Minibinder design against Glaesserella parasuis single-stranded DNA-binding protein

The binder covered a patch of the target made of beta strands, a neighboring helix and the loops that follow them. The target was the single-stranded DNA-binding protein of Glaesserella parasuis, and the binder was an 82-residue miniprotein with three helices. All structures and binding changes described here were predicted by a computational model, and none was observed in an experiment.

Target sequence: MSSLNEVRIIGYVGQDPELRSTPNGDLVCNFSVATSEEWTDKISGEKMKHTEWHRVVLFRGLAEVAKNFLRKGSQVFVSGKLKTNKWTDANGIERAIVQIQGDNLILLGGNQSREPVSIQPQNASDVPDSDIPF

Starting binder sequence: DESEEFIAFLESQLENARSFKRQFEIRKERYADDDDEEQQEFYDEMIRIFSNAIEKYEALLEKLRSSDSESALDVFKRVLFQ

Co-folded model of the target and the binder:
Amino acid sequence: MSSLNEVRIIGYVGQDPELRSTPNGDLVCNFSVATSEEWTDKISGEKMKHTEWHRVVLFRGLAEVAKNFLRKGSQVFVSGKLKTNKWTDANGIERAIVQIQGDNLILLGGNQSREPVSIQPQNASDVPDSDIPF
Amino acid sequence: DESEEFIAFLESQLENARSFKRQFEIRKERYADDDDEEQQEFYDEMIRIFSNAIEKYEALLEKLRSSDSESALDVFKRVLFQ
């Protein structure tokens, strides 16, 4: 059986990356990347904007690169695959988030932006980053 | 030794950027007849982004191979984030 799972994004880092270790000692780095779409509403004529936040996880060497070189506002290219991370929390509740597991990371430059990027914390009603095992 | 590892990483980044640029160039050619200007503009923008990265990485690698007076990290930050 064959399948394809491939994601590619270019966007801006939302928060300075956090470096952690997995239980088996591998380095892991998590950060968010914002991508934006703009369009003109056909009825109102207003310019509209939507920002999508993507959770990215990198391992080992890529994790170190991200921690050392990425900061809030950095532009990056990430390619990899969608991975659902599932675990049971301390209260016995099963949790799931979708992450981009990065296989390639390309550093595209500084904090240059054509439009203001609203750097906000991710929605606090979601699972806190500290509760995610990696 | 750490400089050699960092240079090898940058070379890998450069090869990845070249590969992705080529992939978008191929798509731009493959779908040129679809009369989809937004898609063609998207391919052009991707090619531009990777071309700029390639130029920066090439300049950085040349500088790192010819210089012993700066740390590789400081040169990298200066070239890519200024």

The target's strands presented Arg8, Ile10, Phe77 and the stretch from Asn104 to Gly109, while its helix presented Val65 and Phe69. Each step made one or two swaps in the parent sequence, meaning the best design up to that point, and was compared with it.

Step 1. When it came to Q13Y + Q23N, predicted binding got far worse. In the parent sequence, the binder's Gln13 had hydrogen-bonded to the backbone of target Leu105, and its Gln23 to target Arg8. The variant could not be placed reliably on the target, so its contacts were unknown. A bulky tyrosine may have fitted poorly against the strand, and the shorter asparagine may have fallen short of the arginine, but the two effects could not be separated. Both swaps were dropped.

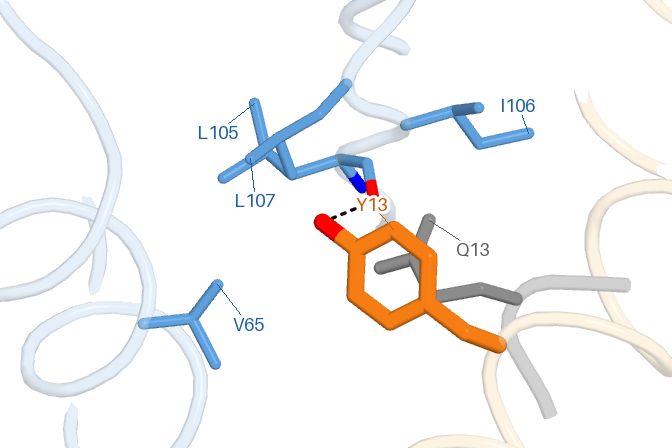
The Q13Y swap near target Val65, Leu105, Ile106 and Leu107, with the old side chain in gray, the new one in orange and target residues in blue. Each close-up shows one of several predicted models, with close polar atoms joined by dashes; a bond that most other predictions lack is treated as absent in the text.

Step 2. The computed binding verdict on F20D was that it worsened. The binder's Phe20, on its first helix, had rested against target Arg8, Phe77, Asn104 and Ile106, and with aspartate there the model found no dependable binding arrangement. Although aspartate could in principle pair with Arg8, the likely cost was replacing a large nonpolar ring with a small charged group, which is hard to bury against phenylalanine and isoleucine. Phe20 stayed.

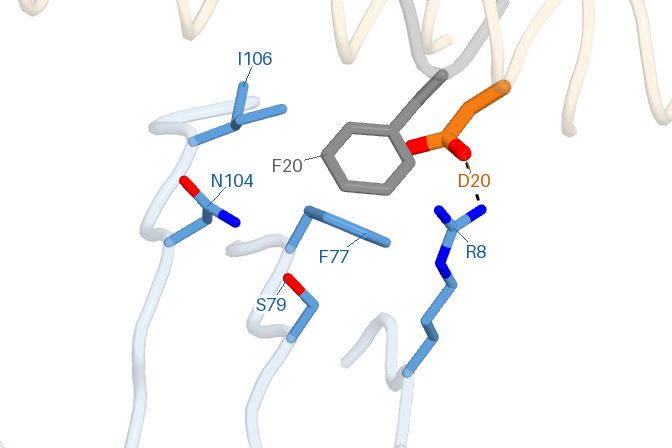
The F20D swap with target Arg8, Phe77, Ser79, Asn104 and Ile106.

Step 3. With E45Q + Y57V in place, the binder was expected to bind about as well as before. Neither glutamate nor glutamine at binder position 45 kept a steady hold on the target. Binder Tyr57 had hydrogen-bonded to the backbone of target Leu107, which a valine side chain cannot do. The binder's Gln13 also traded its bond to target Leu105 for packing against Ile106. These hydrogen bonds therefore seemed dispensable in this setting, and the parent sequence was retained.

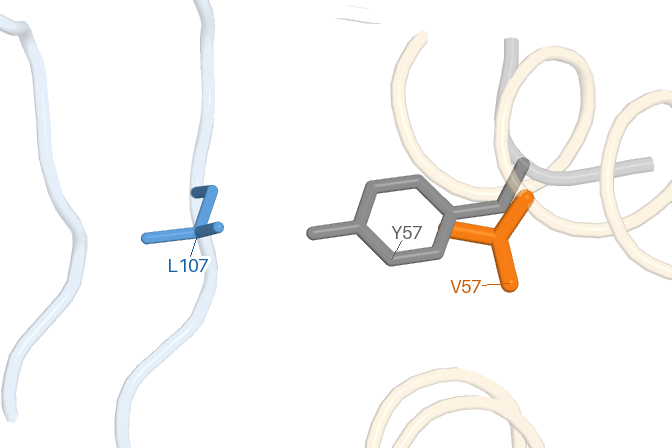
The Y57V swap beside target Leu107.

Step 4. Per the model, F9E + Q13D probably lowered affinity for the target. Binder Phe9 had lain against Val65 on the target's helix, close to where binder Gln13 met the Leu105 backbone. The variant's position on the target was uncertain. Two carboxylates one helical turn apart would plausibly suit this largely nonpolar spot poorly, and aspartate cannot donate a hydrogen bond as glutamine can. Neither swap was tested alone, and neither was kept.

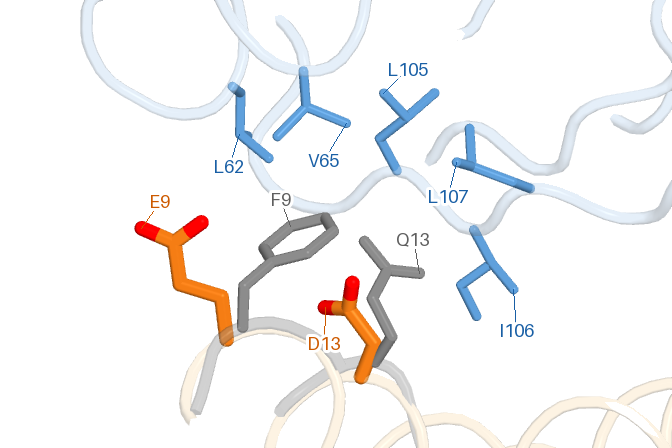
The F9E + Q13D variant laid onto the earlier design's pose, with target Leu62, Val65, Leu105, Ile106 and Leu107.

Step 5. F20Y + F50L probably made little difference to predicted binding. Binder Tyr20 preserved the ring's packing on target Arg8, Phe77 and Ile106, lost the contact with Asn104 and added a hydrogen bond to Ser79. On the binder's second helix, Phe50 had covered target Ile10, Phe77 and Ile106, whereas the smaller Leu50 made no lasting contact. Neighboring binder Ile49 shifted from target Ile10 to Gln75. The new hydrogen bond may have offset the lost packing, or both changes may have been minor. The pair was not carried forward.

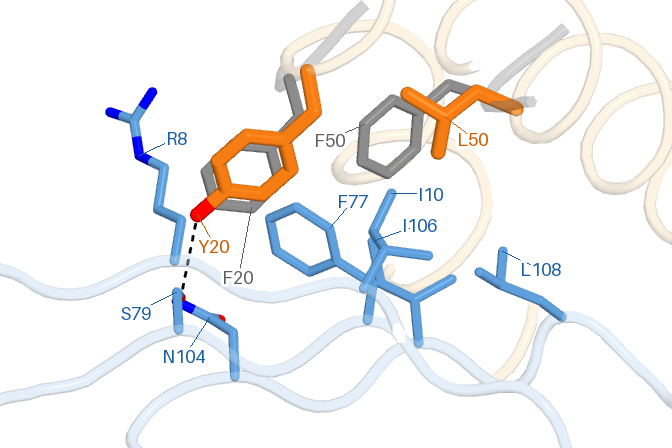
The F20Y + F50L swaps among target Arg8, Ile10, Phe77, Ser79, Asn104, Ile106 and Leu108.

Step 6. As for K56Y + K77M, modelled binding stayed about where it was. Binder Lys56 had only grazed target Leu108, and tyrosine found no stable partner there. On the third helix, binder Lys77 had brushed target Asn68, while its methionine replacement lay against Phe69. Elsewhere, binder Phe9 gained target Leu62, but binder Phe50 lost Ile106 and binder Phe81 lost Gly109. Packing appeared to have been redistributed with no net benefit, and the parent sequence stood.

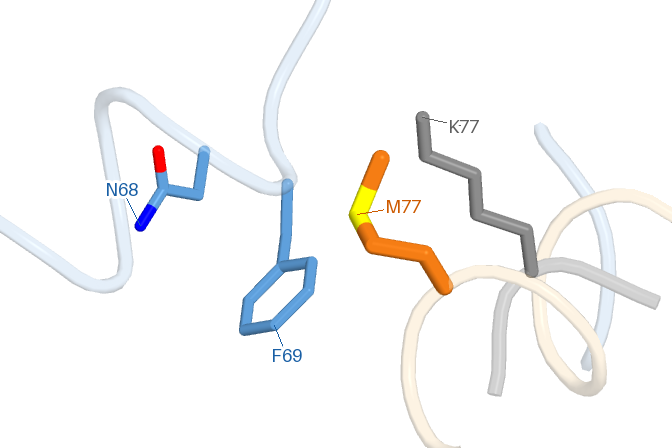
The K77M swap next to target Asn68 and Phe69.

Step 7. The predicted verdict for R27Y + I49W was weaker binding. Binder Arg27 had sat near the like-charged target Arg8, and binder Ile49 had packed against target Ile10 and Leu108. No trustworthy complex emerged for the variant. Removing a repulsion between arginines would ordinarily be harmless or helpful, so suspicion fell on tryptophan being too large for the space Ile49 had filled, though this step alone could not establish that. The swaps were discarded.

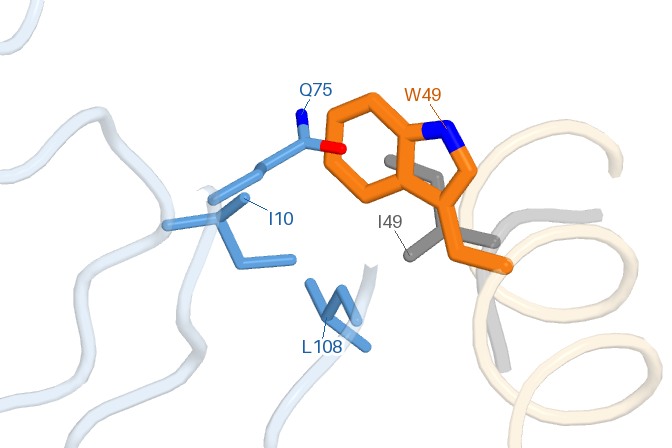
The I49W swap with target Ile10, Gln75 and Leu108.

Step 8. With F20H + F50Y in place, the binder was predicted to bind the target far worse. The two binder phenylalanines had shared a nonpolar patch around target Phe77 and Ile106, and the variant had no well-defined placement. Both replacements kept a ring but added polar atoms, which are costly to bury without a partner. Since tyrosine at 20 and leucine at 50 had been tolerated together in step 5, the trouble more likely came from these particular side chains than from a strict need for phenylalanine. Both phenylalanines remained.

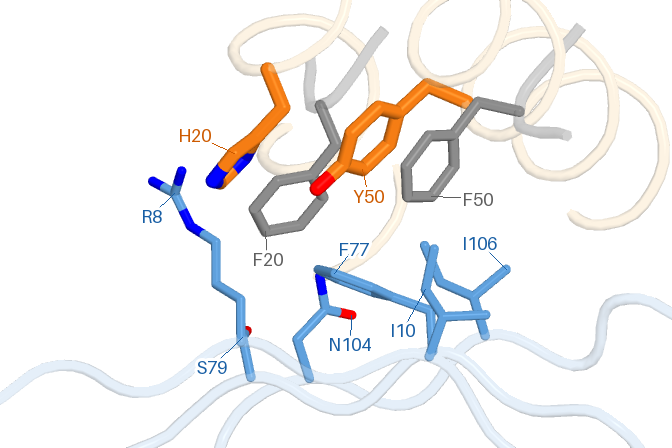
The F20H + F50Y swaps with target Arg8, Ile10, Phe77, Ser79, Asn104 and Ile106.

Step 9. According to the model, I49D + F50E lowered affinity sharply. Binder Ile49 and Phe50 had together covered target Ile10, Phe77, Ile106 and Leu108, and the model could not settle on a complex without them. Adjacent negative charges facing that greasy surface would probably lose both the packing and their own contact with water. As in steps 2 and 4, acidic side chains seemed a poor match for the nonpolar middle of the site. The pair was rejected.

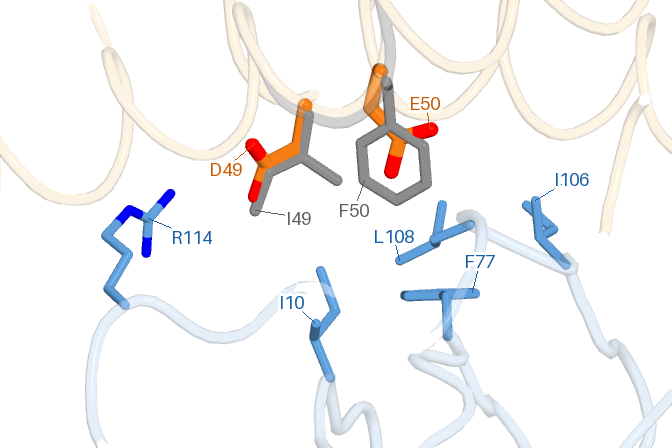
The I49D + F50E variant laid onto the earlier design's pose, with target Ile10, Phe77, Ile106, Leu108 and Arg114.

Step 10. F81Y probably improved binding, by the model's estimate. Phe81, in the binder's tail, had packed against target Gly109. Tyr81 hydrogen-bonded to the backbone of target Phe69 and lay against Phe69, Arg71 and Gly110. Meanwhile binder Ile49 lost target Ile10, and binder Phe50 lost Ile106. Because the swap came alone, the gain belonged to it, most plausibly because the added hydroxyl found a backbone partner and seated the ring at the end of the target's helix. This variant became the parent sequence.

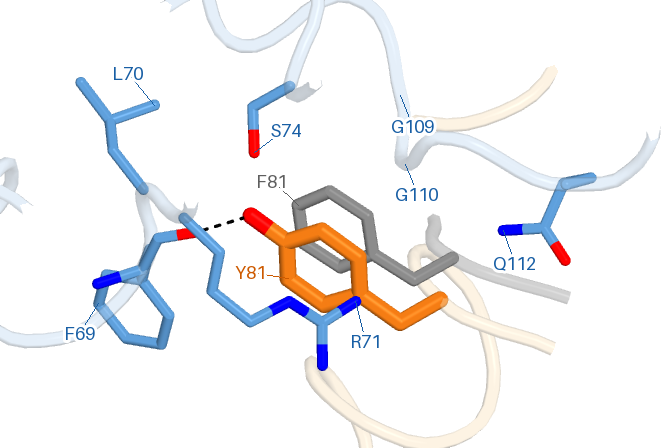
The F81Y swap with target Phe69, Leu70, Arg71, Ser74, Gly109, Gly110 and Gln112.

Step 11. When it came to A17K + L73V, computed binding got far worse. Binder Ala17 had lightly touched target Ile106, and binder Leu73 had packed on target Phe69. The variant's docking was too uncertain to yield contacts. An alanine facing the target often marks a tight space, where a long, charged lysine would fit badly. Valine is also shorter than leucine and less favorable in a helix, so either swap could have contributed. Neither was adopted.

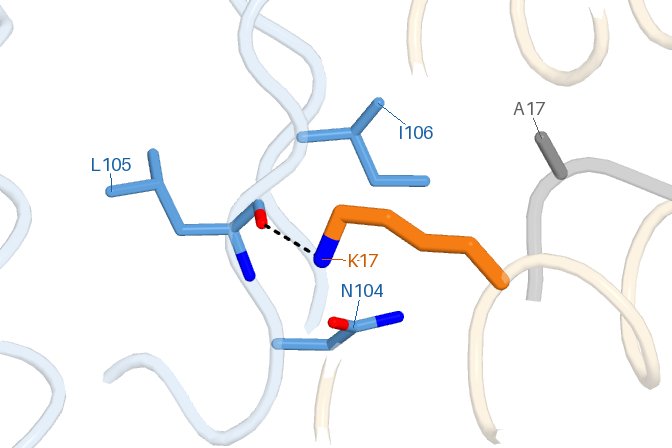
The A17K swap beside target Asn104, Leu105 and Ile106.

Step 12. The modelled binding verdict on L80M was steady. Leu80, on the binder's third helix, had packed against target Leu107, while Met80 reached Leu108 and Gly109 instead. One nonpolar side chain of similar size had replaced another and moved its contact along the same strand, apparently an even trade. Leu80 stayed in the parent sequence.

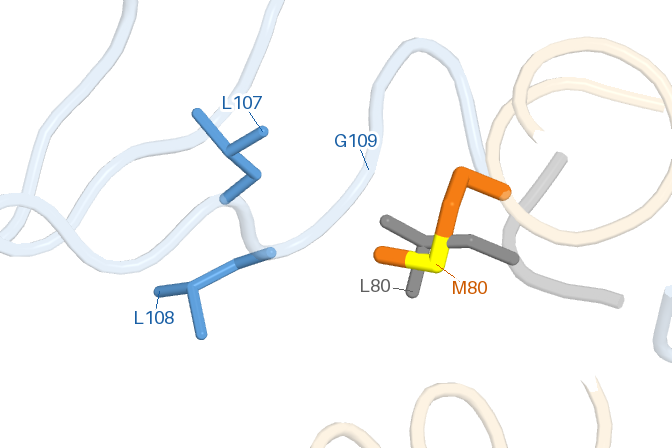
The L80M swap along target Leu107, Leu108 and Gly109.

Step 13. With R27Y + Y57V in place, the binder plausibly bound about the same, as computed. Binder Tyr27 removed the positive charge near target Arg8 but formed no steady contact, and Val57 again gave up the hydrogen bond to the target's Leu107 backbone. Since Y57V had also been tolerated in step 3, neither change appeared to matter much. That strengthened the case against tryptophan in step 7, although the parent sequence had changed since. The swaps were left out.

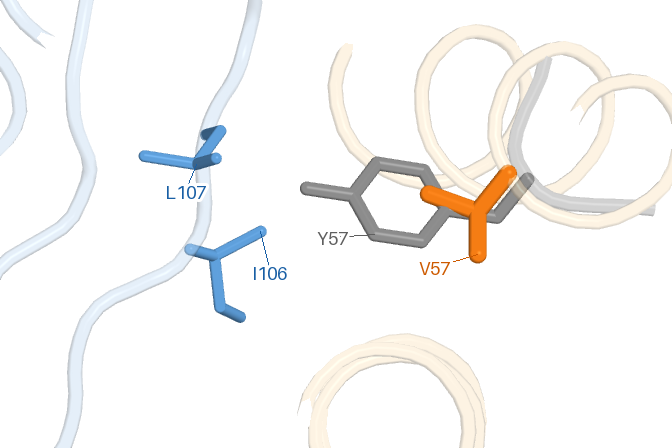
The Y57V swap near target Ile106 and Leu107.

Step 14. Per the model, N16M + K77D probably boosted affinity. Binder Asn16 had hydrogen-bonded to target Asn104, whereas Met16 spread over Phe77, Asn104 and Ile106. Binder Lys77 had no steady contact in this parent sequence, but Asp77 formed a salt bridge with target Arg71. Binder Gln23 lost its bond to target Arg8, and binder Arg27 was no longer close to that arginine. Wider nonpolar cover and a complementary charge at the rim were both reasonable explanations, and their shares could not be told apart. Both swaps were carried forward.

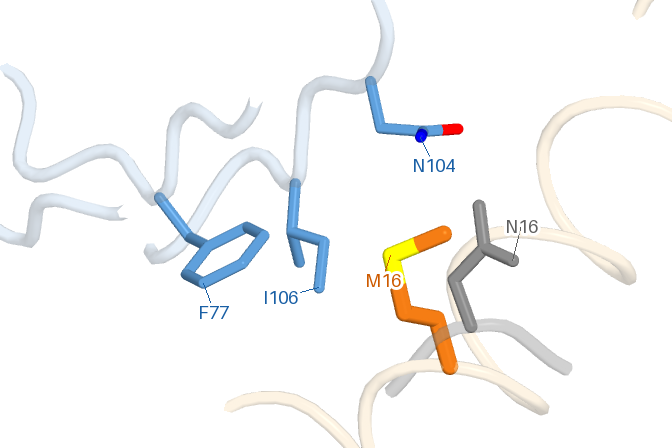
The N16M swap with target Phe77, Asn104 and Ile106.

Step 15. A53V + L73P probably left predicted binding much as it was. Binder Val53 turned alanine's glancing touch on target Leu108 into packing. Binder Pro73 kept leucine's contact with target Phe69 but lost Asn68. A small gain may have balanced a small loss. That position 73 accepted even proline hinted that lysine at 17 had been the larger problem in step 11. The parent sequence did not change.

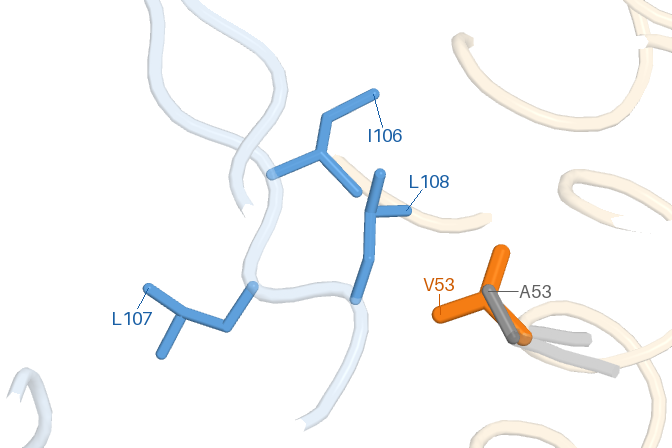
The A53V swap with target Ile106, Leu107 and Leu108.

Step 16. As for F20I + Y57Q, predicted binding got better. Binder Phe20 had by then been packing on target Arg8 and Phe77, and Ile20 kept only Phe77. Binder Gln57 preserved tyrosine's hydrogen bond to the target's Leu107 backbone. The new contacts appeared elsewhere in the binder: Phe9 packed on target Leu107, Gln13 bonded to that residue's backbone, and Ala17 packed on target Ile106. The smaller side chains may have let the first helix settle closer to the strand, though neither swap could be credited alone. Both entered the parent sequence.

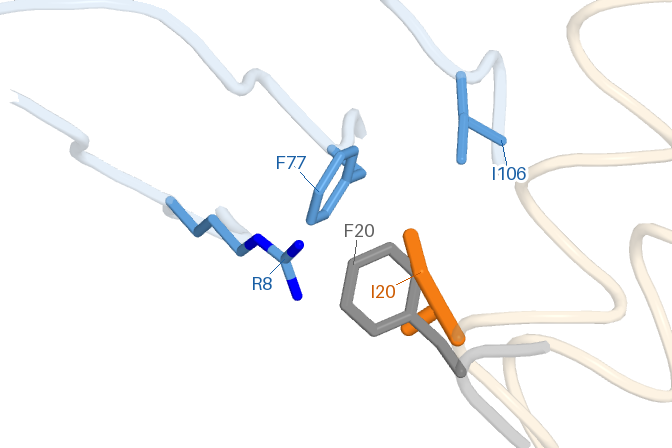
The F20I swap with target Arg8, Phe77 and Ile106.

Step 17. The computed verdict for L73M + L80M was improved binding. Binder Leu73 had packed on target Phe69, and the longer Met73 reached Asn68 as well. Binder Leu80 had packed on target Leu107 and Gly109, while Met80 only skimmed the stretch from Leu107 to Gly110. L80M alone had been neutral in step 12, which pointed toward Met73, but that was in a different parent sequence and the modest contact changes did not fully explain the gain. Both swaps were kept.

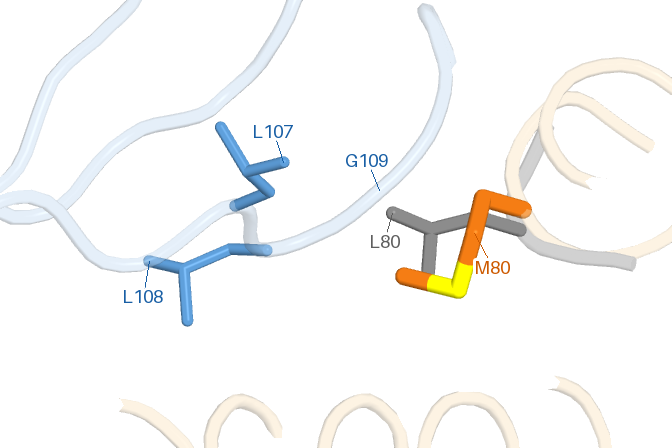
The L80M swap beside target Leu107, Leu108 and Gly109.

The design from step 17 was the best overall. It carried N16M + F20I + Y57Q + L73M + K77D + L80M + F81Y, had a confidently modelled interface and was predicted to bind far better than the starting design.

Final binder sequence: DESEEFIAFLESQLEMARSIKRQFEIRKERYADDDDEEQQEFYDEMIRIFSNAIEKQEALLEKLRSSDSESAMDVFDRVMYQ

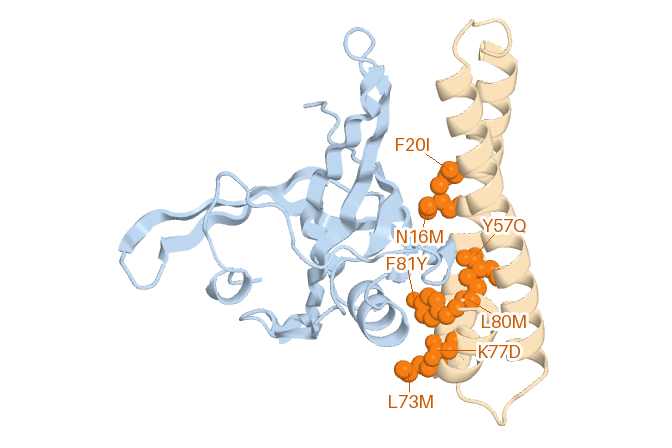
The whole final complex, with the target in pale blue, the binder in pale orange and side chains that differ from the start as orange spheres.

Taken together, the predictions favored nonpolar cover over the target's strands. Binder Met16 and a small Ala17 met target Ile106, Ile20 and Phe50 met Phe77, and Ile49, Phe50 and Ala53 met Leu108. Around the target's helix, they favored hydrophobic side chains at binder positions 6, 9, 73 and 76, which covered Leu62, Val65 and Phe69.

Polar groups were favored where they had a definite partner. Binder Gln13 and Gln57 bonded to the target's Leu107 backbone, although the bond from position 57 had been dispensable in earlier designs. Binder Asp77 paired with target Arg71, and Tyr81 bonded to the target's Phe69 backbone and Ser74. Tyrosine at 81 was the only swap shown to help the prediction on its own.

The predictions argued against acidic residues in the nonpolar core, most directly at binder position 20 and, in paired swaps, at 9, 13, 49 and 50. They also cautioned against bulky replacements at 13, 17 and 49, and against combining histidine at 20 with tyrosine at 50, with the reservation that none of these was tested singly.